Q: An isoleucine sits on a strand in the middle of this site, with methionines, a lysine and an arginine nearby. The target is a Mycobacteriaceae protein of the polyketide cyclase/dehydrase and lipid transport family, or possibly one domain of it.

Its sequence is: MASIETSRIIDASQKNVWDVVADPRKFEQWNTLHTRWEGEPPRELALGSQVTEVVSIMKIPNTVTFTAVAFEPPNQVSLAGKGTGGMNVALTFSVAPDGDSKSIATITVDVAGALLFGPMGKRVEKTLVAELVASLDNIAAML

The starting minibinder, 65 residues long, is: MTEEERKERIRRNTAELKRVLGEDSRVYPIQDGPYYLVETPDGRVFSVRSDFDPNDPSDFVEVPQ

Structure prediction before any mutation:
Amino acid sequence: MASIETSRIIDASQKNVWDVVADPRKFEQWNTLHTRWEGEPPRELALGSQVTEVVSIMKIPNTVTFTAVAFEPPNQVSLAGKGTGGMNVALTFSVAPDGDSKSIATITVDVAGALLFGPMGKRVEKTLVAELVASLDNIAAML
Amino acid sequence: MTEEERKERIRRNTAELKRVLGEDSRVYPIQDGPYYLVETPDGRVFSVRSDFDPNDPSDFVEVPQ
């Protein structure tokens, strides 16, 4: 099991950051774990939205079907995912204001059932941290 | 594919991966064999599809560390 949380201050309002992170069609622009959507994703997430994404972990593709299990715009969305090989993924995107013109963006990833990686678990965790840092950097560059 | 065929494929692929990447490499079948992670003795990790071509370097994808 791996549990990762990464945050960054972004020079943009909470609304502007939220409009990026909560739009599945923008994932390919910033989310370094993202390979593609299977099917057409919605333009907006909502409680109960279901999307299927191919993500890359350790350069291995994983097909994950996510369901939005919490949706509190412009603050937070949580996705519960089931992937190949019995993998369970919990994804949370959170945005908090940091004064009038900045935000703190946080991505939390919990992966359970990653026995398919076996003794590589620490390397998986390290790789995920780097991917989340890069993804937050990409969000900041878009704004 | 039967379980016996899957195990034999894993045995063959493991031997071939060690031959290409080094006999002291550690080979980890992922998702019961469509992918492998291979750790070389110097600590590099490669992701490899089960249908890899041992002569095609692009089939050996290095995982950043």

How do they meet?

A: All structures and effects here come from prediction, with no binding measurements behind them. That isoleucine, target Ile60, lies against binder Ile30, Tyr35 and Leu37. Binder Tyr28, Leu37 and Val45 cover target Met120, while Ser47, Val61 and Val63 meet target Lys59. Binder Glu39 forms a salt bridge with target Arg123.

Q: Each candidate comes from the parent, the best binder so far. What does the swap L37F do?

A: It scores below the parent. Leu37, on the binder's second strand, nestles among target Met58, Ile60 and Met120. With phenylalanine there is no reliable pose, perhaps because a rigid ring suits that space poorly.

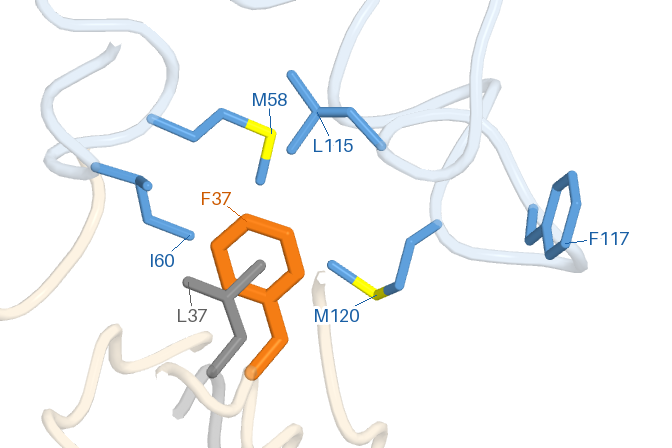
L37F near target Met58, Ile60 and Met120, with the old side chain gray, the new one orange and target residues blue. Here and below, any dashes link polar atoms that lie close in one sampled model; some don't hold up in repeat predictions, and the text doesn't count them.

Q: What about E3D together with S47A?

A: Predicted affinity is far lower. Binder Glu3, in the first helix, has no lasting contact with the target, while Ser47, on the third strand, touches target Lys59 and hydrogen-bonds to its backbone. The candidate's placement is uncertain, and neither swap can be blamed alone.

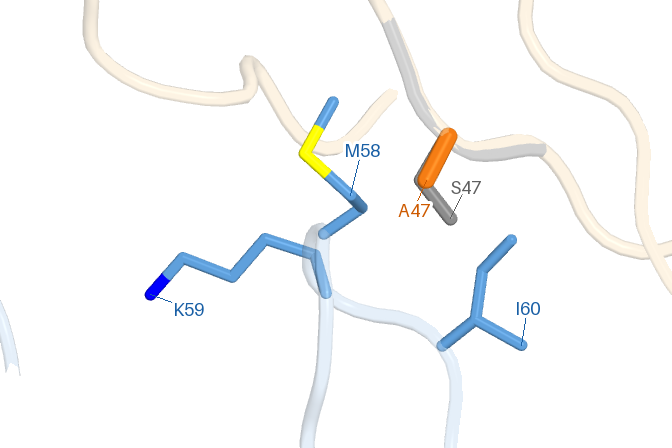
S47A laid onto the parent's pose, beside target Met58, Lys59 and Ile60.

Q: And V63A, in the binder's C-terminal loop?

A: This is predicted to weaken binding. Valine rests against target Met58 and Lys59, whereas the shorter alanine reaches only Met58. Binder Gln65 also loses its hydrogen bond to target Arg123, suggesting a less firmly anchored tail.

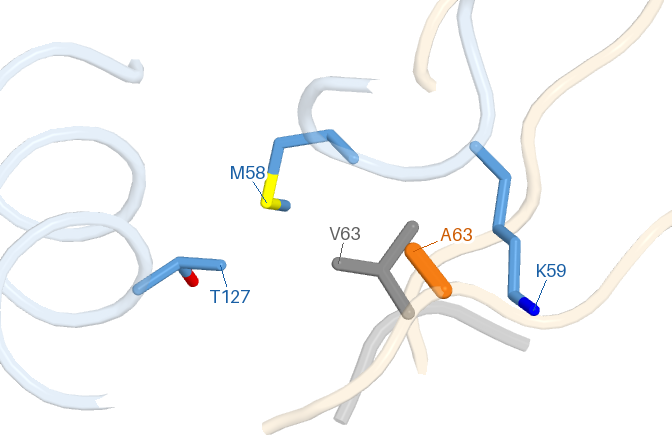
V63A with target Met58, Lys59 and Thr127.

Q: How does P29F fare, on the first strand?

A: It scores far below the parent. Binder Pro29 makes no consistent target contact, yet the candidate cannot be placed with confidence. The contacts do not explain this; proline may help shape the strand.

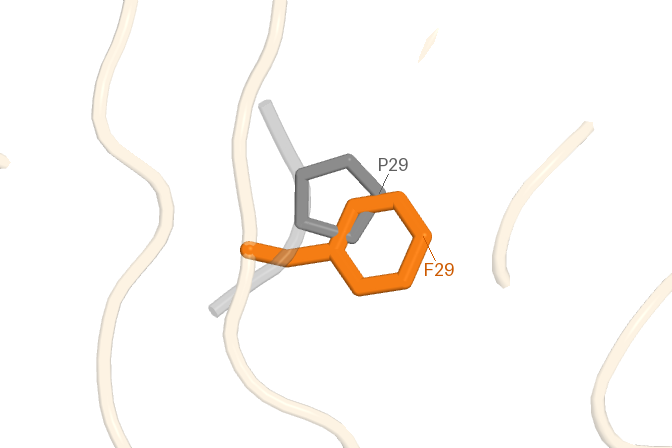
P29F laid onto the parent's pose, with no target residue close enough to draw.

Q: What happens with L37M?

A: Predicted affinity is much lower. Leucine's fit against target Met58, Ile60 and Met120 gives way to an uncertain pose. Methionine is also hydrophobic, but unbranched and more flexible, so shape seems to matter here.

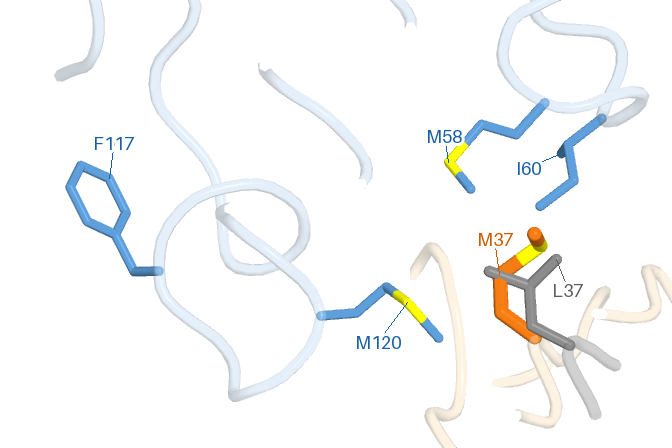
L37M among target Met58, Ile60, Phe117 and Met120.

Q: And Y28I?

A: The candidate scores below the parent. Tyr28, on the binder's first strand, lies against target Pro119 and Met120, and isoleucine yields no dependable pose. A broad ring plausibly covers that helical surface better.

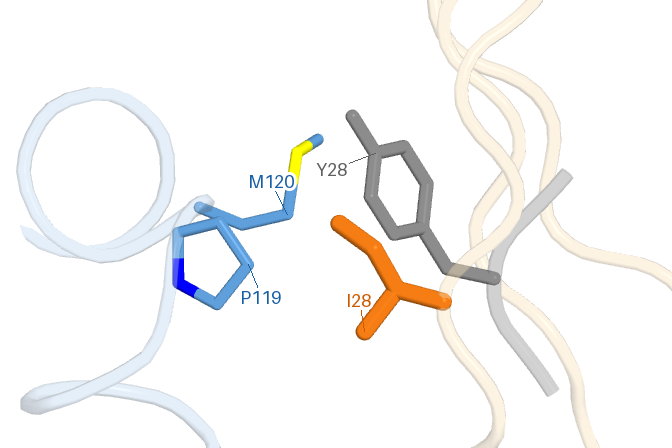
Y28I beside target Pro119 and Met120.

Q: What comes of pairing I30V with P34E?

A: Predicted affinity is far higher, and this becomes the parent. On the first strand, valine keeps isoleucine's contact with target Ile60. Position 34, on the second, has no stable target contact before or after. Binder Gln31 gains a hydrogen bond to the backbone of target Pro61 and packing against Thr84. The pair may let the intervening loop settle better, but the credit cannot be divided.

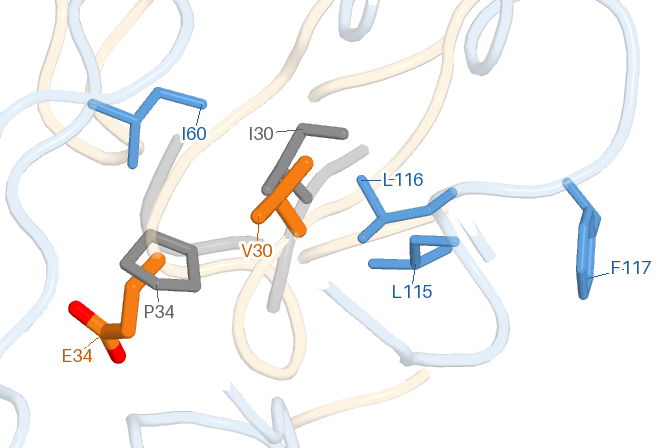
I30V and P34E, with target Ile60, Leu115, Leu116 and Phe117.

Q: On that parent, what do E39R and S47F do?

A: They are predicted to weaken binding greatly. Binder Glu39, on the second strand, pairs with target Arg123, and Ser47 bonds to the backbone of target Lys59; the candidate has no trustworthy pose. Charge repulsion, crowding by the ring, or both could be responsible.

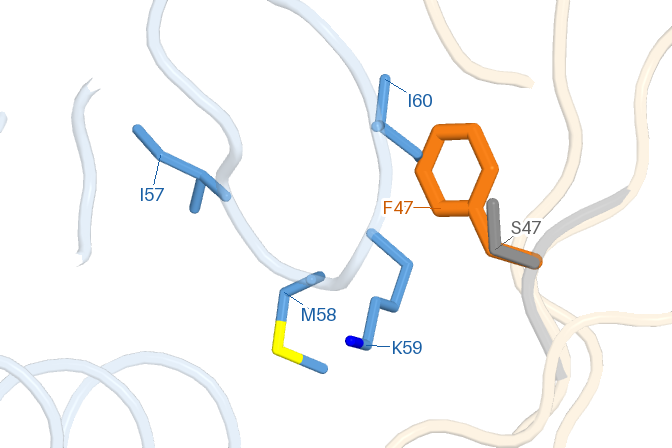
S47F laid onto the parent's pose, near target Met58, Lys59 and Ile60.

Q: And E39A with V63L?

A: This pair scores below the parent. Ala39 gives up the salt bridge and only grazes target Met120. Leu63 still meets target Met58 and Lys59, and its backbone and that of binder Pro64 now bond to target Arg123, while Gln65 lets go. Binder Ser47 leaves target Lys59 for the backbone of Met58. The new bonds apparently do not repay the losses.

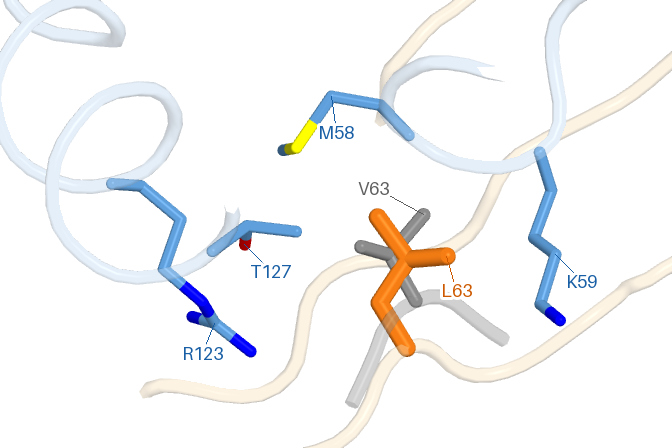
V63L with target Met58, Lys59, Arg123 and Thr127.

Q: What does L37F do on the current parent?

A: Predicted affinity is far lower. The ring touches target Met58, Ile60 and Met120, as leucine does, but binder Glu39 loses its salt bridge and Ser47 comes against target Ile60. The extra bulk may shift how the sheet sits.

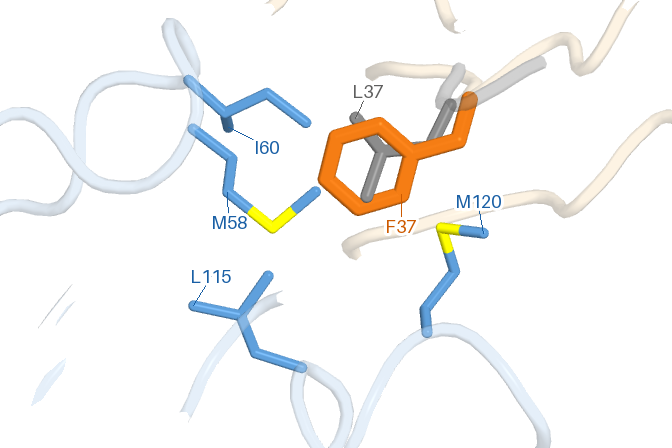
L37F among target Met58, Ile60, Leu115 and Met120.

Q: How about Q31L, in the loop after the first strand?

A: It is predicted to weaken binding. Glutamine hydrogen-bonds to target Asn62 and the Pro61 backbone and leans on Thr84. Leucine's side chain cannot make those bonds and merely brushes the area, which suggests a need for polar groups.

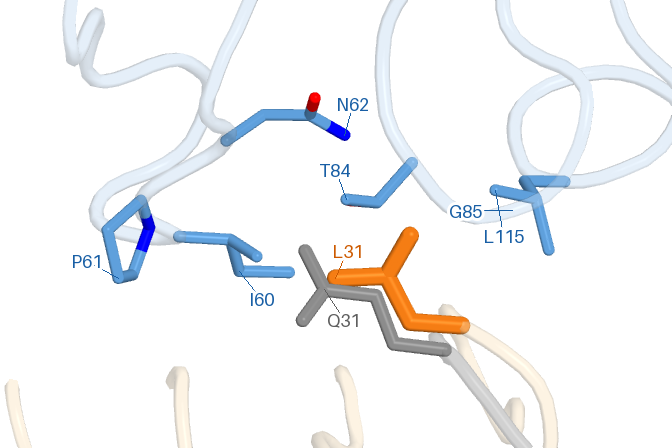
Q31L near target Pro61, Asn62, Thr84 and Gly85.

Q: And V63I?

A: It scores below the parent. Isoleucine keeps the contacts with target Met58 and Lys59, but binder Ser47 again abandons Lys59 for the Met58 backbone. The candidate with Leu63 shows the same shift, so a larger side chain here may nudge the third strand.

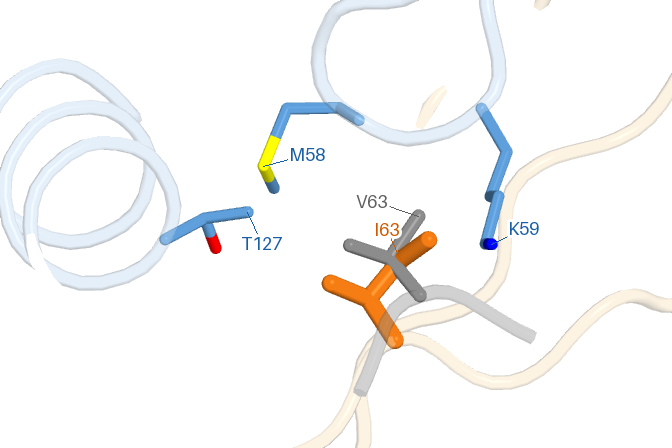
V63I beside target Met58, Lys59 and Thr127.

Q: What does R26F do, on the first strand?

A: Predicted affinity is about the same, and the parent stays. Arginine only skims target Pro119, while phenylalanine settles onto Pro119 and Met120. Binder Tyr28 moves from Met120 to target Phe117 and Gly118, bonding to the latter's backbone, and binder Gly43 loses its backbone bond to target Arg123. Gains and losses seem to cancel.

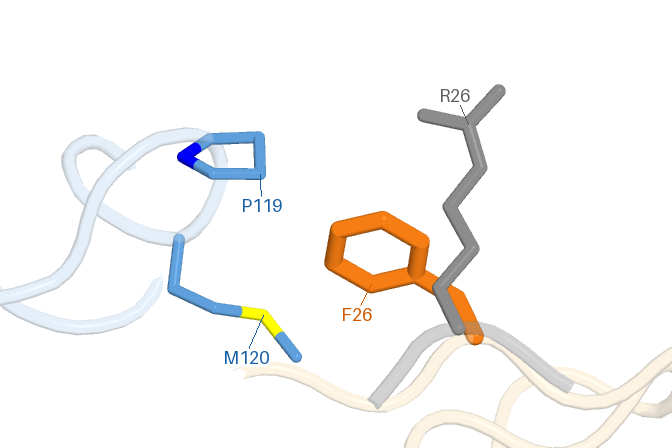
R26F with target Pro119 and Met120.

Q: What about V30I plus Q31G?

A: That candidate scores far below the parent. The restored Ile30 touches target Leu115 as well as Ile60, but Gly31 loses glutamine's hold on target Pro61, Asn62 and Thr84. That loss is a plausible cause, though the swaps are not separated.

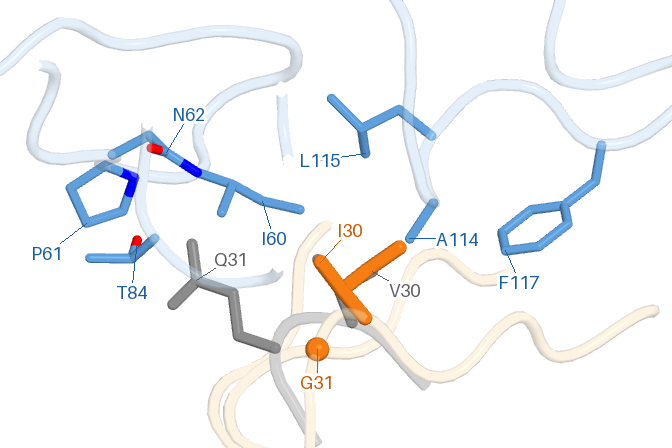
V30I and Q31G near target Ile60, Pro61, Asn62, Thr84 and Leu115.

Q: And Q31R with V45N?

A: Together they are predicted to weaken binding sharply, and no convincing pose emerges. Arginine may be too long for glutamine's hydrogen bonds. Asparagine puts a polar group on the third strand where valine lies against target Met120 and Arg123. Either could be costly.

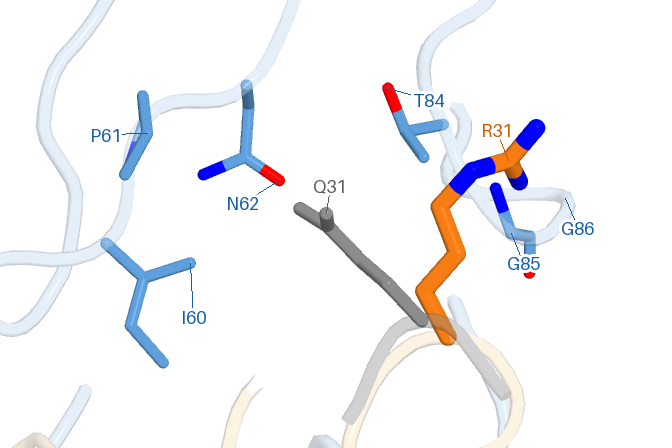
Q31R laid onto the parent's pose, near target Pro61, Asn62 and Thr84.

Q: How does Y35V fare, on the second strand?

A: Predicted affinity is much lower. Tyrosine spans target Ile60 and Pro61, whereas valine reaches only Ile60, and binder Gln31 loses its bond to target Asn62. The ring probably both covers the proline and supports the neighbouring loop.

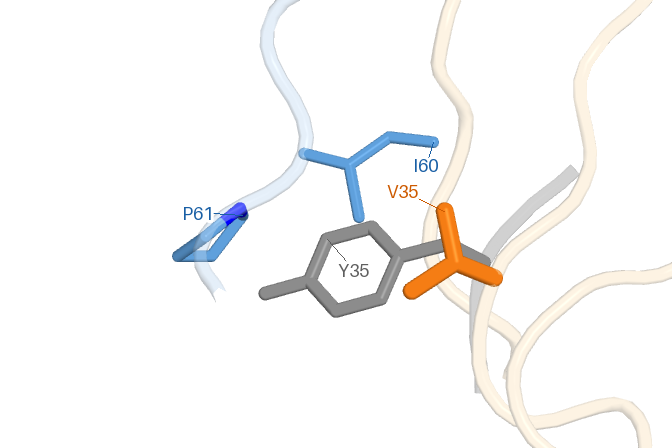
Y35V beside target Ile60 and Pro61.

Q: What does S47A do by itself?

A: It scores above the parent and replaces it. Alanine gives up serine's bond to the target Lys59 backbone but sits against both Lys59 and Ile60. Target Arg123 loses its links to binder Glu39 and Gln65, so a snug nonpolar fit seems to outweigh those polar contacts. The earlier candidate with this swap also carries E3D and lacks I30V and P34E; either difference could explain the contrast.

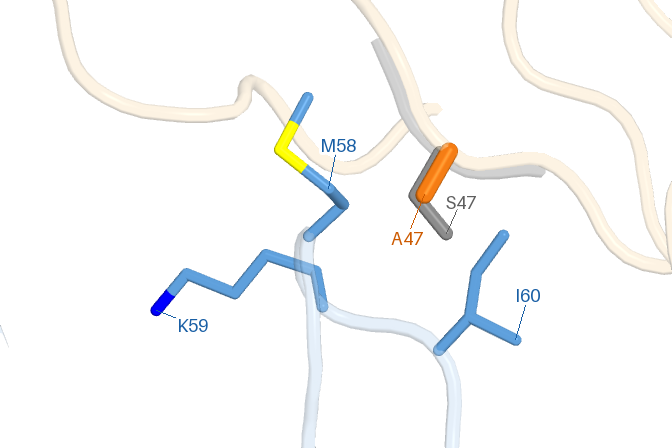
S47A with target Met58, Lys59 and Ile60.

Q: And L37Q on that parent?

A: It is predicted to weaken binding greatly, leaving the pose uncertain. Glutamine brings an amide to where leucine meets target Met58, Ile60 and Met120, and burying it among nonpolar side chains is probably expensive.

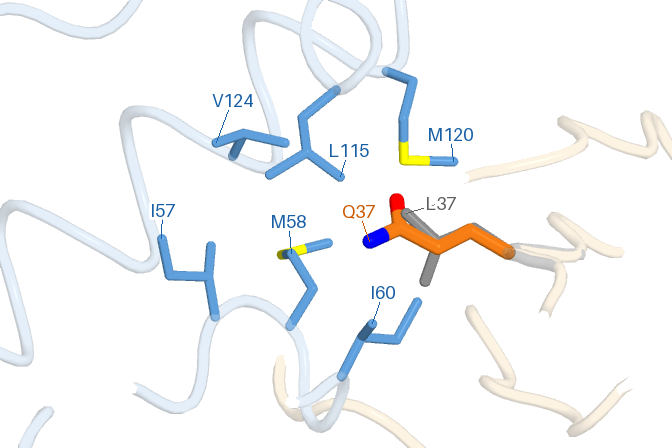
L37Q laid onto the parent's pose, among target Met58, Ile60, Met120 and Val124.

Q: Which design comes out best overall?

A: The one carrying I30V, P34E and S47A, which scores far above the start and has a confidently predicted interface.

Its sequence is: MTEEERKERIRRNTAELKRVLGEDSRVYPVQDGEYYLVETPDGRVFAVRSDFDPNDPSDFVEVPQ

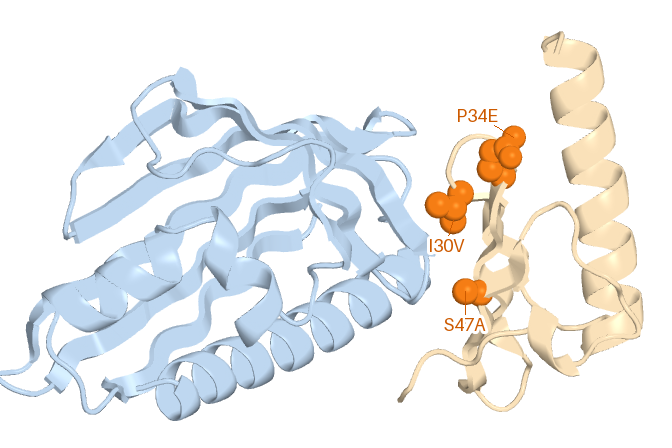
The final complex, with the target pale blue, the binder pale orange and the side chains changed by I30V, P34E and S47A as orange spheres.

Q: So what does this target want from a binder?

A: The predictions favor a closely fitted hydrophobic sheet over target Met58, Ile60 and Met120. At its centre is binder Leu37, which scores above phenylalanine, methionine and glutamine. Around it they favor rings at binder Tyr28 and Tyr35, a small alanine at 47 in this background, and valine at 63, where both smaller and larger side chains score lower. Val30 and Glu34 are supported as a pair. Val45 covers target Met120 and Arg123, though no swap isolates its contribution.

At the edge they favor binder Gln31, whose amide bonds to target Thr84 and the Pro61 backbone in the final design. Target Arg123 is held by the backbones of binder Gly43 and Val63, so the salt bridge appears dispensable. The predictions argue against bulk or polarity at binder position 37, trimming the tyrosines, removing the amide at 31, or putting phenylalanine in place of Pro29.